Interviewer: The target is the Na+-translocating membrane potential-generating system MpsC domain-containing protein from the Terrabacteria group.

Target sequence: MKISIPTRGQRERELSQRIQGLYSNQLGHRPAKVICQLFDDSLAIVMEDSITPAEQLLVEQGQEDLAEQVRSGLDDAIEPNLKKLIEEVLEVKVLDLMGDATLKTGRSGIVVVLSQTPEVRNPDAIPKAKPKPSNGKNGNHSSSD

Starting binder: QDEDEENEALVAFLIKLQKLMGGPDPKEIEKVIEEYEEDYKDDERLRKIISAFVKWFASRQKQ

Folding the sequences together gives this model.
């Protein structure tokens, strides 16, 4: 089987699909949308409709503090498998996962710090926080895009 | 003190149920609900929350 290295977009789409399935299979609630974006040595994950029925029931009962405790416990439960999934797809190590959710809007966000930039077929497509030197086609310009 | 323990039990129960919703076995979910209802039937607040979850679960089974 011939397998080319995936593009940035292919890796991001695979992550989105597999993360959506992970939440469905492990927490019994499938987020309506999962968006993954690589940048530098990082990954941003945004999920919509990610609040589970247990959390929603507590909010409806006026128990928002308890809903946040349930959210925290569910996050702790899924984190090891989320880390493994990200490492499997991106073929790098996860150094940190930092996430939060907004109960009112049903959104979750996770920022993942990676050990290095993942290998992709189109590496220049990964956004960088520090741009290249401006107009730097002269001087030390040795790498090809 | 007793409220803190009841809250911890409720949180643990809801976490357990929510995780079981990812599995395919509705009998396991029903068993856990029945055990919890019996263990905490004298706590009005817990009964109301459990009842709401049971109603939600039953409506989901309609497909």
């Amino acid at each position: 089987m011939k397998i080319s290295i995936p593009t940035r977009g292919q890796r991001e789409r695979e992550l989105s699909q597999r993360i959506q399935g992970l939440y469905s299979n492990q927490l019994g609630h499938r987020p309506a949308k999962v968006i993954c974006q690589l940048f530098d040595d990082s990954l941003a994950i945004v999920m919509e409709d990610s609040i589970t029925p247990a959390e929603q029931l507590l909010v409806e009962q006026g128990q928002e503090d308890l809903a946040e405790q349930v959210r925290s416990g569910l996050d702790d439960a899924i984190e090891p498998n989320l880390k493994k999934l990200i490492e499997e797809v991106l073929e790098v190590k996860v150094l940190d996962l930092m996430g939060d959710a907004t109960l009112k809007t049903g959104r979750s966000g996770i920022v993942v710090v990676l050990s290095q930039t993942p290998e992709v077929r189109n590496p220049d497509a990964i956004p960088k926080a520090k741009p290249k030197p401006s107009n730097g086609k002269n001087g030390n310009h040795s790498s090809s895009d | 003190q007793d409220e803190d323990e009841e809250n911890e039990a409720l949180v643990a129960f809801l976490i357990k149920l929510q995780k079981l919703m990812g599995g395919p076995d509705p009998k396991e979910i029903e068993k856990v609900i029945e055990e919890y209802e019996e263990d905490y039937k004298d706590d009005e607040r817990l009964r109301k929350i459990i009842s709401a979850f049971v109603k939600w679960f039953a409506s989901r089974q309609k497909q």

Designer: Every structure and every change in binding here is predicted, not measured.

Interviewer: The first step makes L10Q and K19R in the binder's first helix. L10 grazes target L58 and L66, and K19 rests on target A77. Is this bad news for binding?

Designer: Yes, predicted binding falls, so the starting design remains the parent. Q10 skims target Q63 and L66, R19 brushes several residues without settling, and binder F53 loses target A54. A polar glutamine may suit those leucines poorly, but either edit could be responsible.

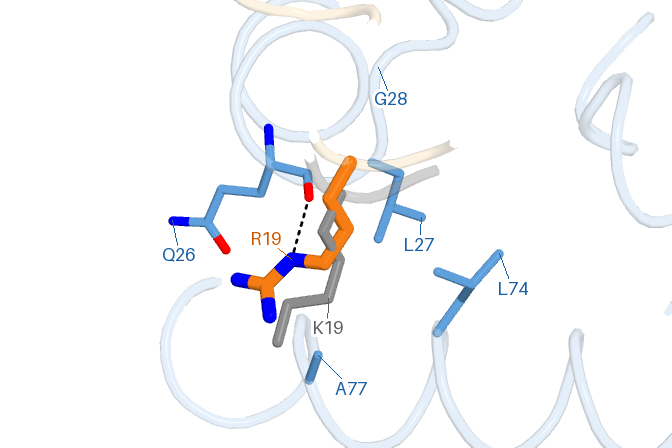
K19R beside target Q26, L27, G28, L74 and A77, with the old side chain gray, the new one orange and the target's residues blue. Throughout, dashed lines are the polar contacts of just the one model drawn; a bond that most other predictions lack is treated as absent in the text.

Interviewer: Should I prioritize G22A with W56Y? G22, in a binder loop, lightly touches target S24, N25, L27 and G28. W56, in the third helix, lies against target P53.

Designer: There's no particular reason to. Predicted binding is about the same, and the parent stays. A22 meets target N25 and Q26, while Y56 keeps P53, suggesting either ring can cover that proline.

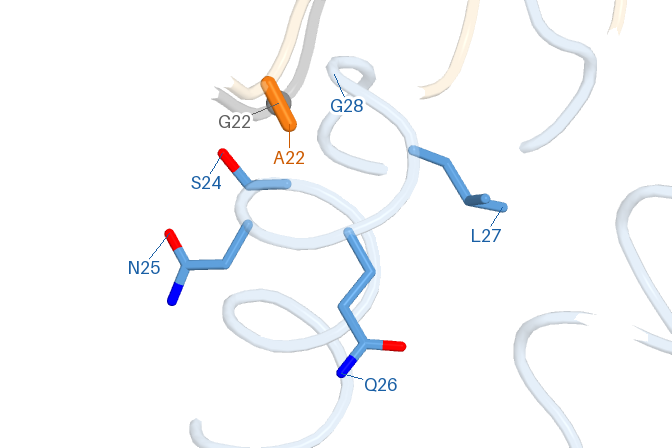
G22A with target S24 through G28.

Interviewer: L10I changes the leucine that grazes target L58 and L66. Would dropping it mean missing a better binder?

Designer: Yes, it's predicted to bind better and becomes the parent. I10 sits firmly on target L66. Binder R45 gains a hydrogen bond to target Q63 and A52 reaches target L57, though I49 and F53 each lose a contact. Isoleucine probably fits this spot better while keeping it hydrophobic.

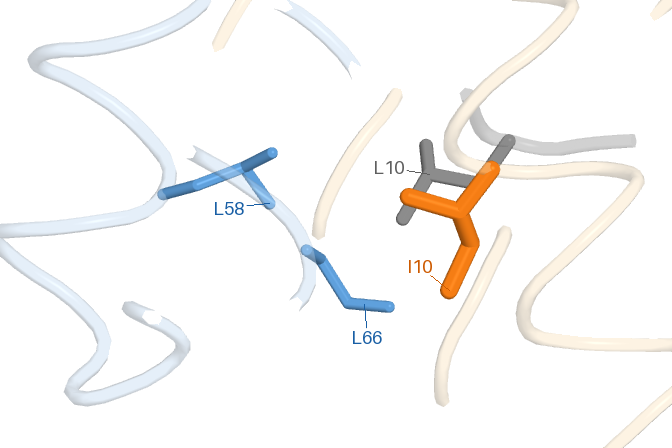
L10I with target L58 and L66.

Interviewer: Next are L14M and R47Q. L14 nestles against target A54, L58 and V70, while R47, in the third helix, has no steady partner. Is the pair bad news?

Designer: No, it's good news for predicted binding, and both edits carry forward. M14 keeps target A54 and L58 and trades V70 for L57, and binder I49 regains L58. Q47 makes no steady contact. Flexible methionine may follow this hydrophobic surface better, though the edits can't be credited separately.

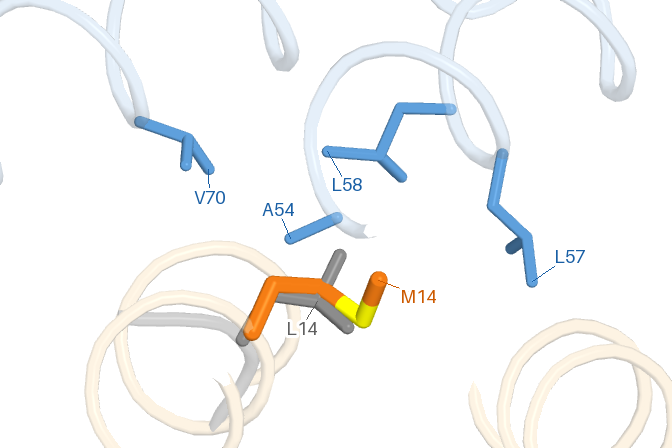
L14M with target A54, L57, L58 and V70.

Interviewer: Does Q18L deserve priority? Q18 hydrogen-bonds to the target backbone at L27 and A54, and touches T52, A54 and L74.

Designer: No, predicted binding drops sharply, and the parent stands. The variant has no reliable placement on the target. Leucine's side chain cannot hydrogen-bond, so it likely leaves those backbone groups without a partner.

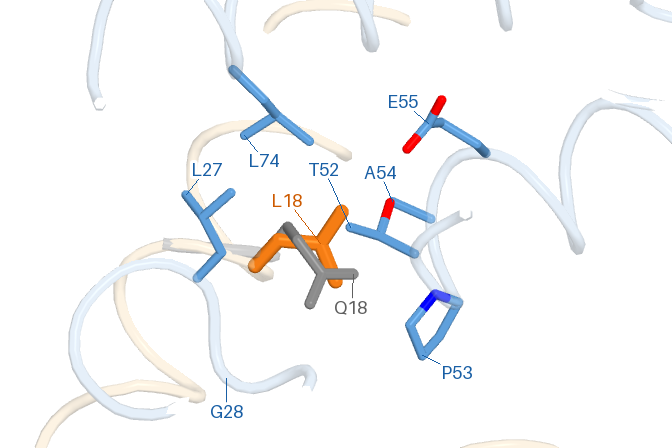
Q18L laid onto the parent's pose, with target L27, G28, T52, A54 and L74.

Interviewer: Would I miss anything by skipping I15L with F53H? I15 rests on target V70 and G73, and F53, in the third helix, on target L57.

Designer: No, skip it, since modelled binding is far worse. Again there's no trustworthy pose to inspect. Changing the branching at 15 or making the ring at 53 polar could each disturb the hydrophobic fit.

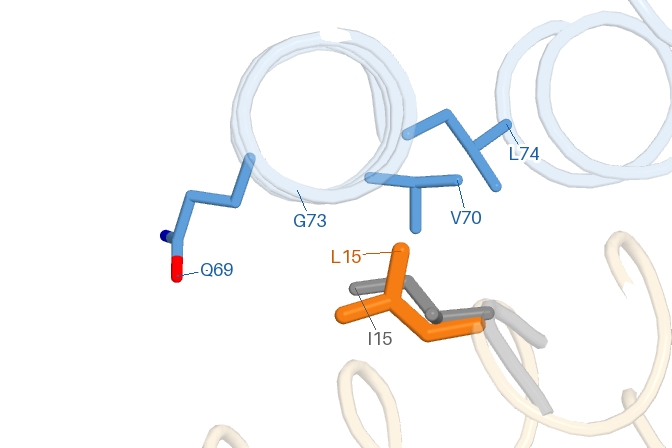
I15L laid onto the parent's pose, with target Q69, V70, G73 and L74.

Interviewer: Do M21L and A52L spell trouble? M21, late in the first helix, skims target G28 and P53. A52 sits against target L57.

Designer: Yes, the predicted loss is large, so neither is kept. L21 has no steady contact, L52 lies against target Q61 and Q63 instead of L57, and binder I49 loses target L58. Leucine may be too long for the space at 52, although M21L could contribute.

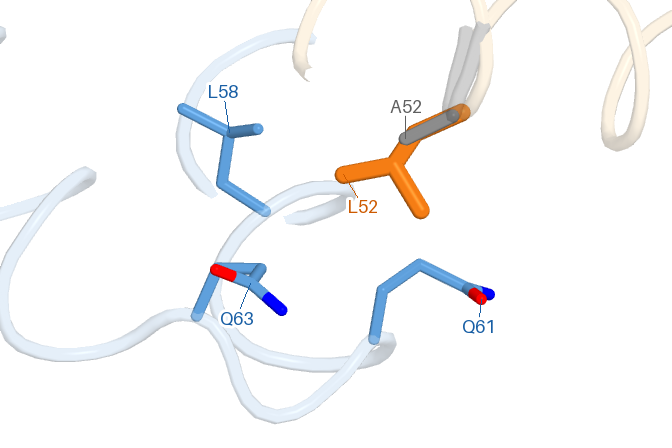
A52L with target L58, Q61 and Q63, the old binder laid onto the new pose.

Interviewer: Should K48A with R60K go high on my list? Both are in the third helix, where K48 grazes target Q61 and R60 has no steady partner.

Designer: Not especially. Computed binding hardly moves, and the parent stays. Neither new residue holds on to the target, and there was probably little to lose.

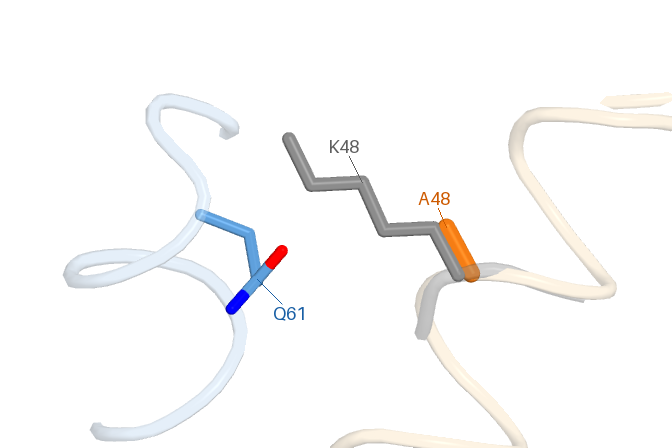
K48A with target Q61.

Interviewer: R45L replaces the arginine that hydrogen-bonds to target Q63. If I drop it, do I lose a better binder?

Designer: No, drop it, as predicted binding declines steeply. L45 only brushes target L66 and Q69, and binder K19 loses target A77. Leucine offers neither arginine's reach nor its hydrogen bond, which plausibly explains the loss.

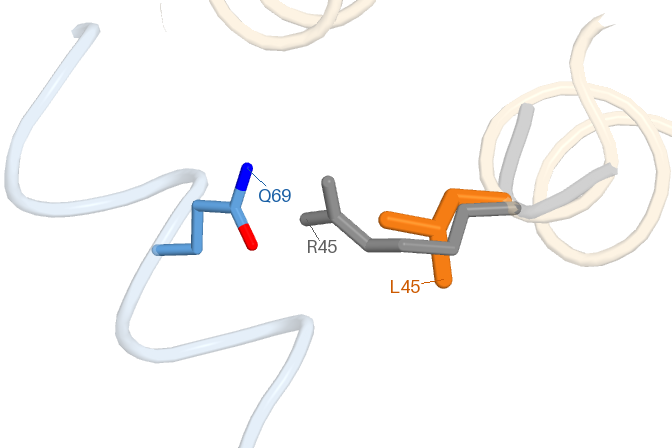
R45L with target Q69, the old binder laid onto the new pose.

Interviewer: Are M14F and K19G bad news? M14 contacts target A54, L57 and L58, and K19 leans on target A77.

Designer: Yes, the pair is predicted to bind far worse and is set aside. F14 keeps those contacts and adds target V70, while G19 merely skims target Q26. A rigid ring may crowd the site, or glycine may loosen the helix as well as giving up A77.

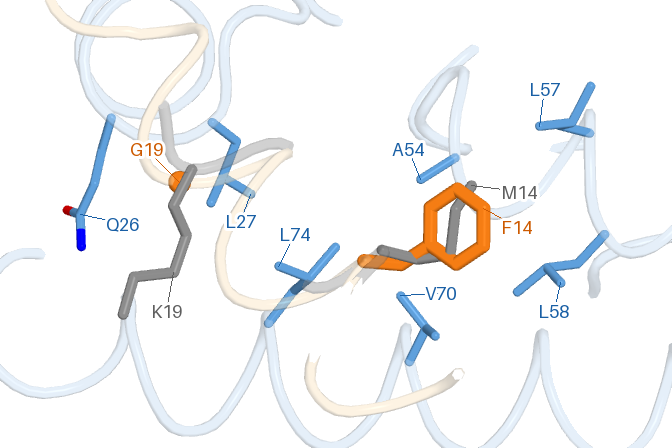
M14F and K19G with target Q26, L27, A54, L57, L58, V70 and L74.

Interviewer: Should I prioritize R45D with I49L? R45 bonds to target Q63, and I49, a turn along the helix, rests on target L58.

Designer: No, expected binding falls a long way, and the parent holds. D45 touches target L66 and hydrogen-bonds to Q69, while L49 meets L58 and L66. The binder shifts, its N7, I10 and V11 leaving L66 as the first helix picks up target G73, E55 and L27. Those contacts don't explain the loss, though a short, acidic residue may substitute poorly for arginine.

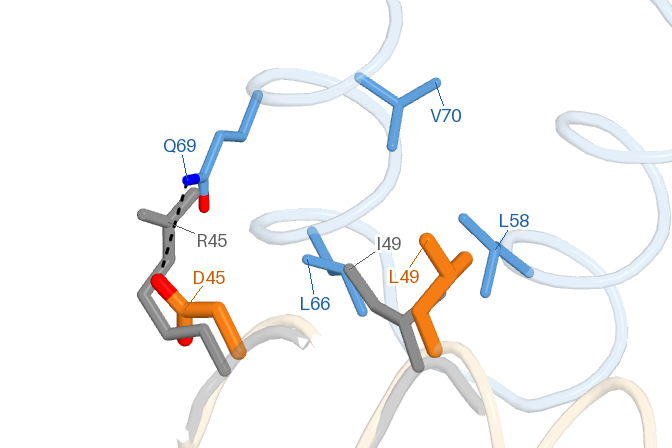
I49L and R45D with target L58, L66, Q69 and V70, the old binder laid onto the new pose.

Interviewer: G22K alters the loop glycine that skims target S24 through G28. Would leaving it out cost me a better binder?

Designer: No, leave it out, because its predicted binding is much poorer. K22 meets target N25 and Q26, just as alanine did without apparent harm, so the contacts give no answer. Lysine's length or charge may be the difficulty.

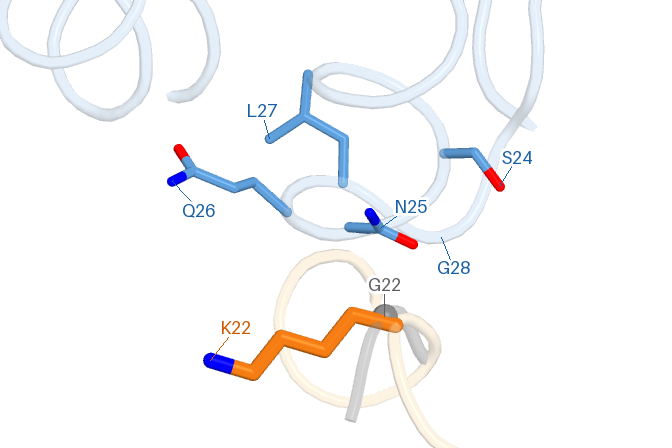
G22K with target S24 through G28.

Interviewer: Is E6V with A52V bad for binding? E6, early in the first helix, has no steady partner, and A52 touches target L57.

Designer: No, predicted binding improves, and this becomes the parent. V6 has no steady contact, while V52 spans target L57, L58 and Q61. The binder shifts as it did with R45D and I49L, so the shift alone seems not to explain the gain. Compact valine may fill space that alanine leaves empty without leucine's overreach, but E6V could matter too.

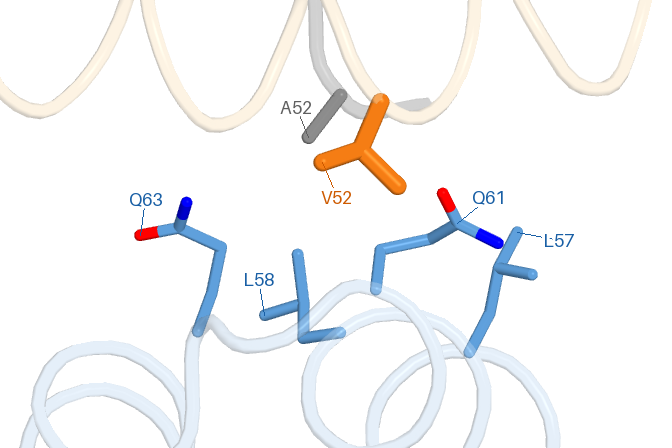
A52V with target L57, L58, Q61 and Q63, the old binder laid onto the new pose.

Interviewer: Would you put I49L with W56Y near the top? In this parent, I49 contacts target L58 and L66, and W56 covers target L57.

Designer: No, modelled binding is far lower, so both are left behind. The new residues keep the same partners, but binder M14 loses target E55 and Q18 loses target H29. I49L has now appeared in two large losses, while W56Y seemed tolerated in an earlier pose. That points tentatively to isoleucine's shape mattering.

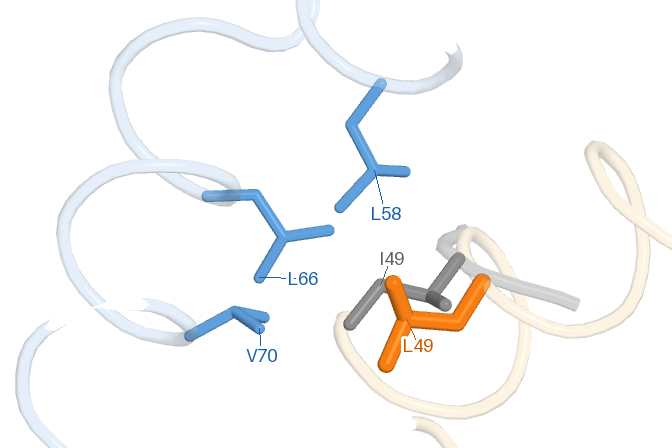
I49L with target L58, L66 and V70.

Interviewer: Would cutting V11L with V52P mean missing something? V11, in the first helix, sits on target G73 and L74, and V52 on target L57, L58 and Q61.

Designer: No, cut it, since predicted binding declines. The pose moves, taking L11 to target Q26 and A77, and P52 to target L58, L66 and V70. Binder M14 loses target A54, E55 and L58. Proline may distort the third helix, or the larger leucine may displace the first.

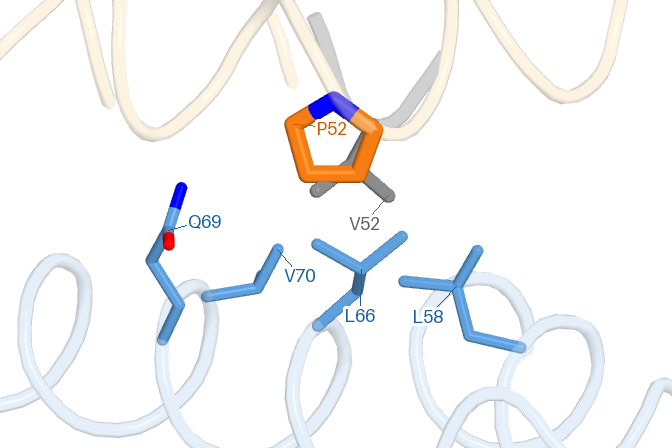
V52P with target L58, L66, Q69 and V70, the old binder laid onto the new pose.

Interviewer: Is F53H on its own bad news? F53 now rests on target A54 and L57.

Designer: Yes, it's predicted to bind worse, and phenylalanine stays. H53 keeps both contacts, adds target L58 and hydrogen-bonds to A54's backbone, but binder Q18 loses its bond to the backbone of target G28. The new bond apparently doesn't repay that loss and the burial of a more polar ring.

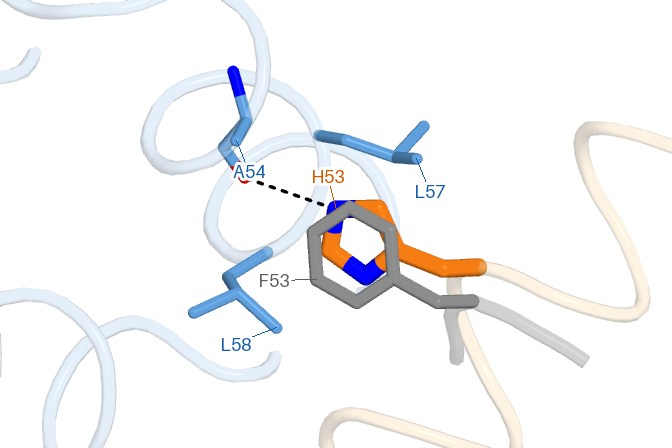
F53H with target A54, L57 and L58.

Interviewer: Should I prioritize K48A alone? K48 now lies against target Q63 and L66.

Designer: There's no real reason to. Predicted binding is about level, and the parent stays. A48 only grazes those residues, so lysine's contacts here seem to contribute little.

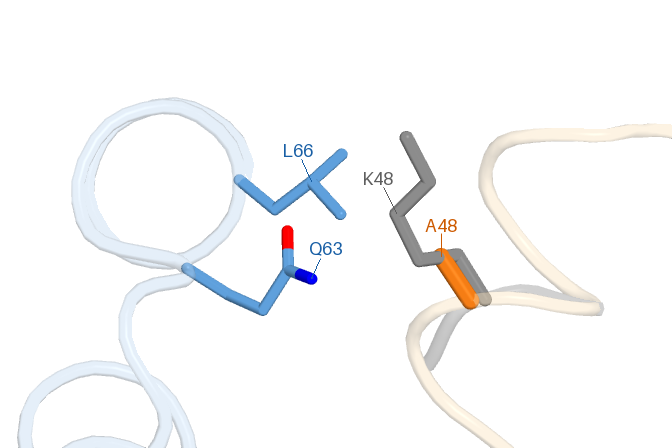
K48A with target Q63 and L66.

Interviewer: M14R replaces the methionine among target A54, E55, L58 and V70. Would I miss a better binder by dropping it?

Designer: No, drop it, as computed binding falls heavily and no dependable pose emerges. Despite the acidic E55 nearby, the site is mostly hydrophobic, and burying arginine's charge there is probably costly.

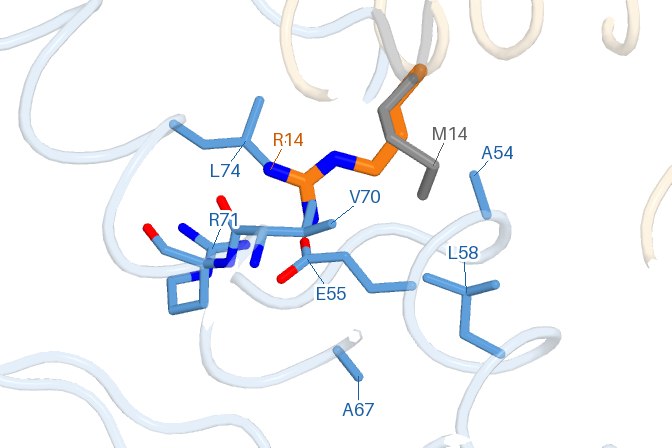
M14R laid onto the parent's pose, with target A54, E55, L58, V70 and L74.

Interviewer: Which design comes out best?

Designer: The parent carrying E6V, L10I, L14M, R47Q and A52V. It's predicted to bind far better than the start, with a confidently modelled interface.

Its sequence is: QDEDEVNEAIVAFMIKLQKLMGGPDPKEIEKVIEEYEEDYKDDERLQKIISVFVKWFASRQKQ

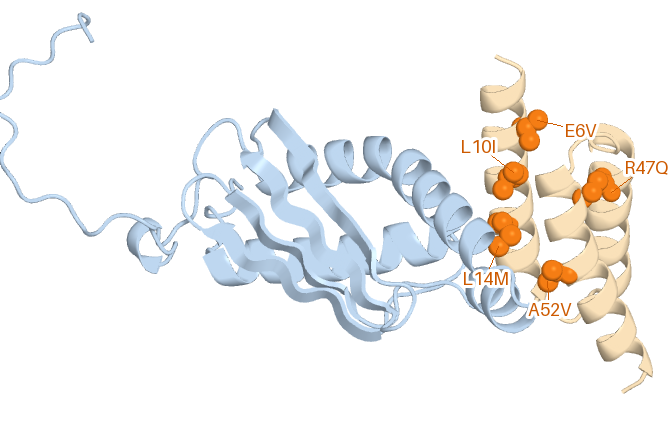
The whole final complex, with the target pale blue, the binder pale orange and side chains that differ from the start as orange spheres.

Interviewer: What does this target want from a binder?

Designer: The predictions favor two helices laying well-fitted hydrophobic side chains over target A54, L57, L58, L66, V70 and L74. On the first, that means V11, I15 and a flexible, uncharged M14. On the other, it means branched I49 and V52 with a nonpolar ring at F53, though several of these preferences rest on paired edits. Isoleucine at 10 helps in the earlier pose but has no firm contact in the final one.

They also favor polar anchors: glutamine at 18, bonding to the target backbone at G28 and A54, and arginine at 45, reaching target Q69. Binder K19 and K55 add bonds to the target's N25 backbone and Q61, while K48 appears dispensable.

The predictions argue against leucine at 18 or 45, arginine at 14, histidine at 53 and lysine at 22. With less certainty, they discourage leucine at 49 and leucine or proline at 52.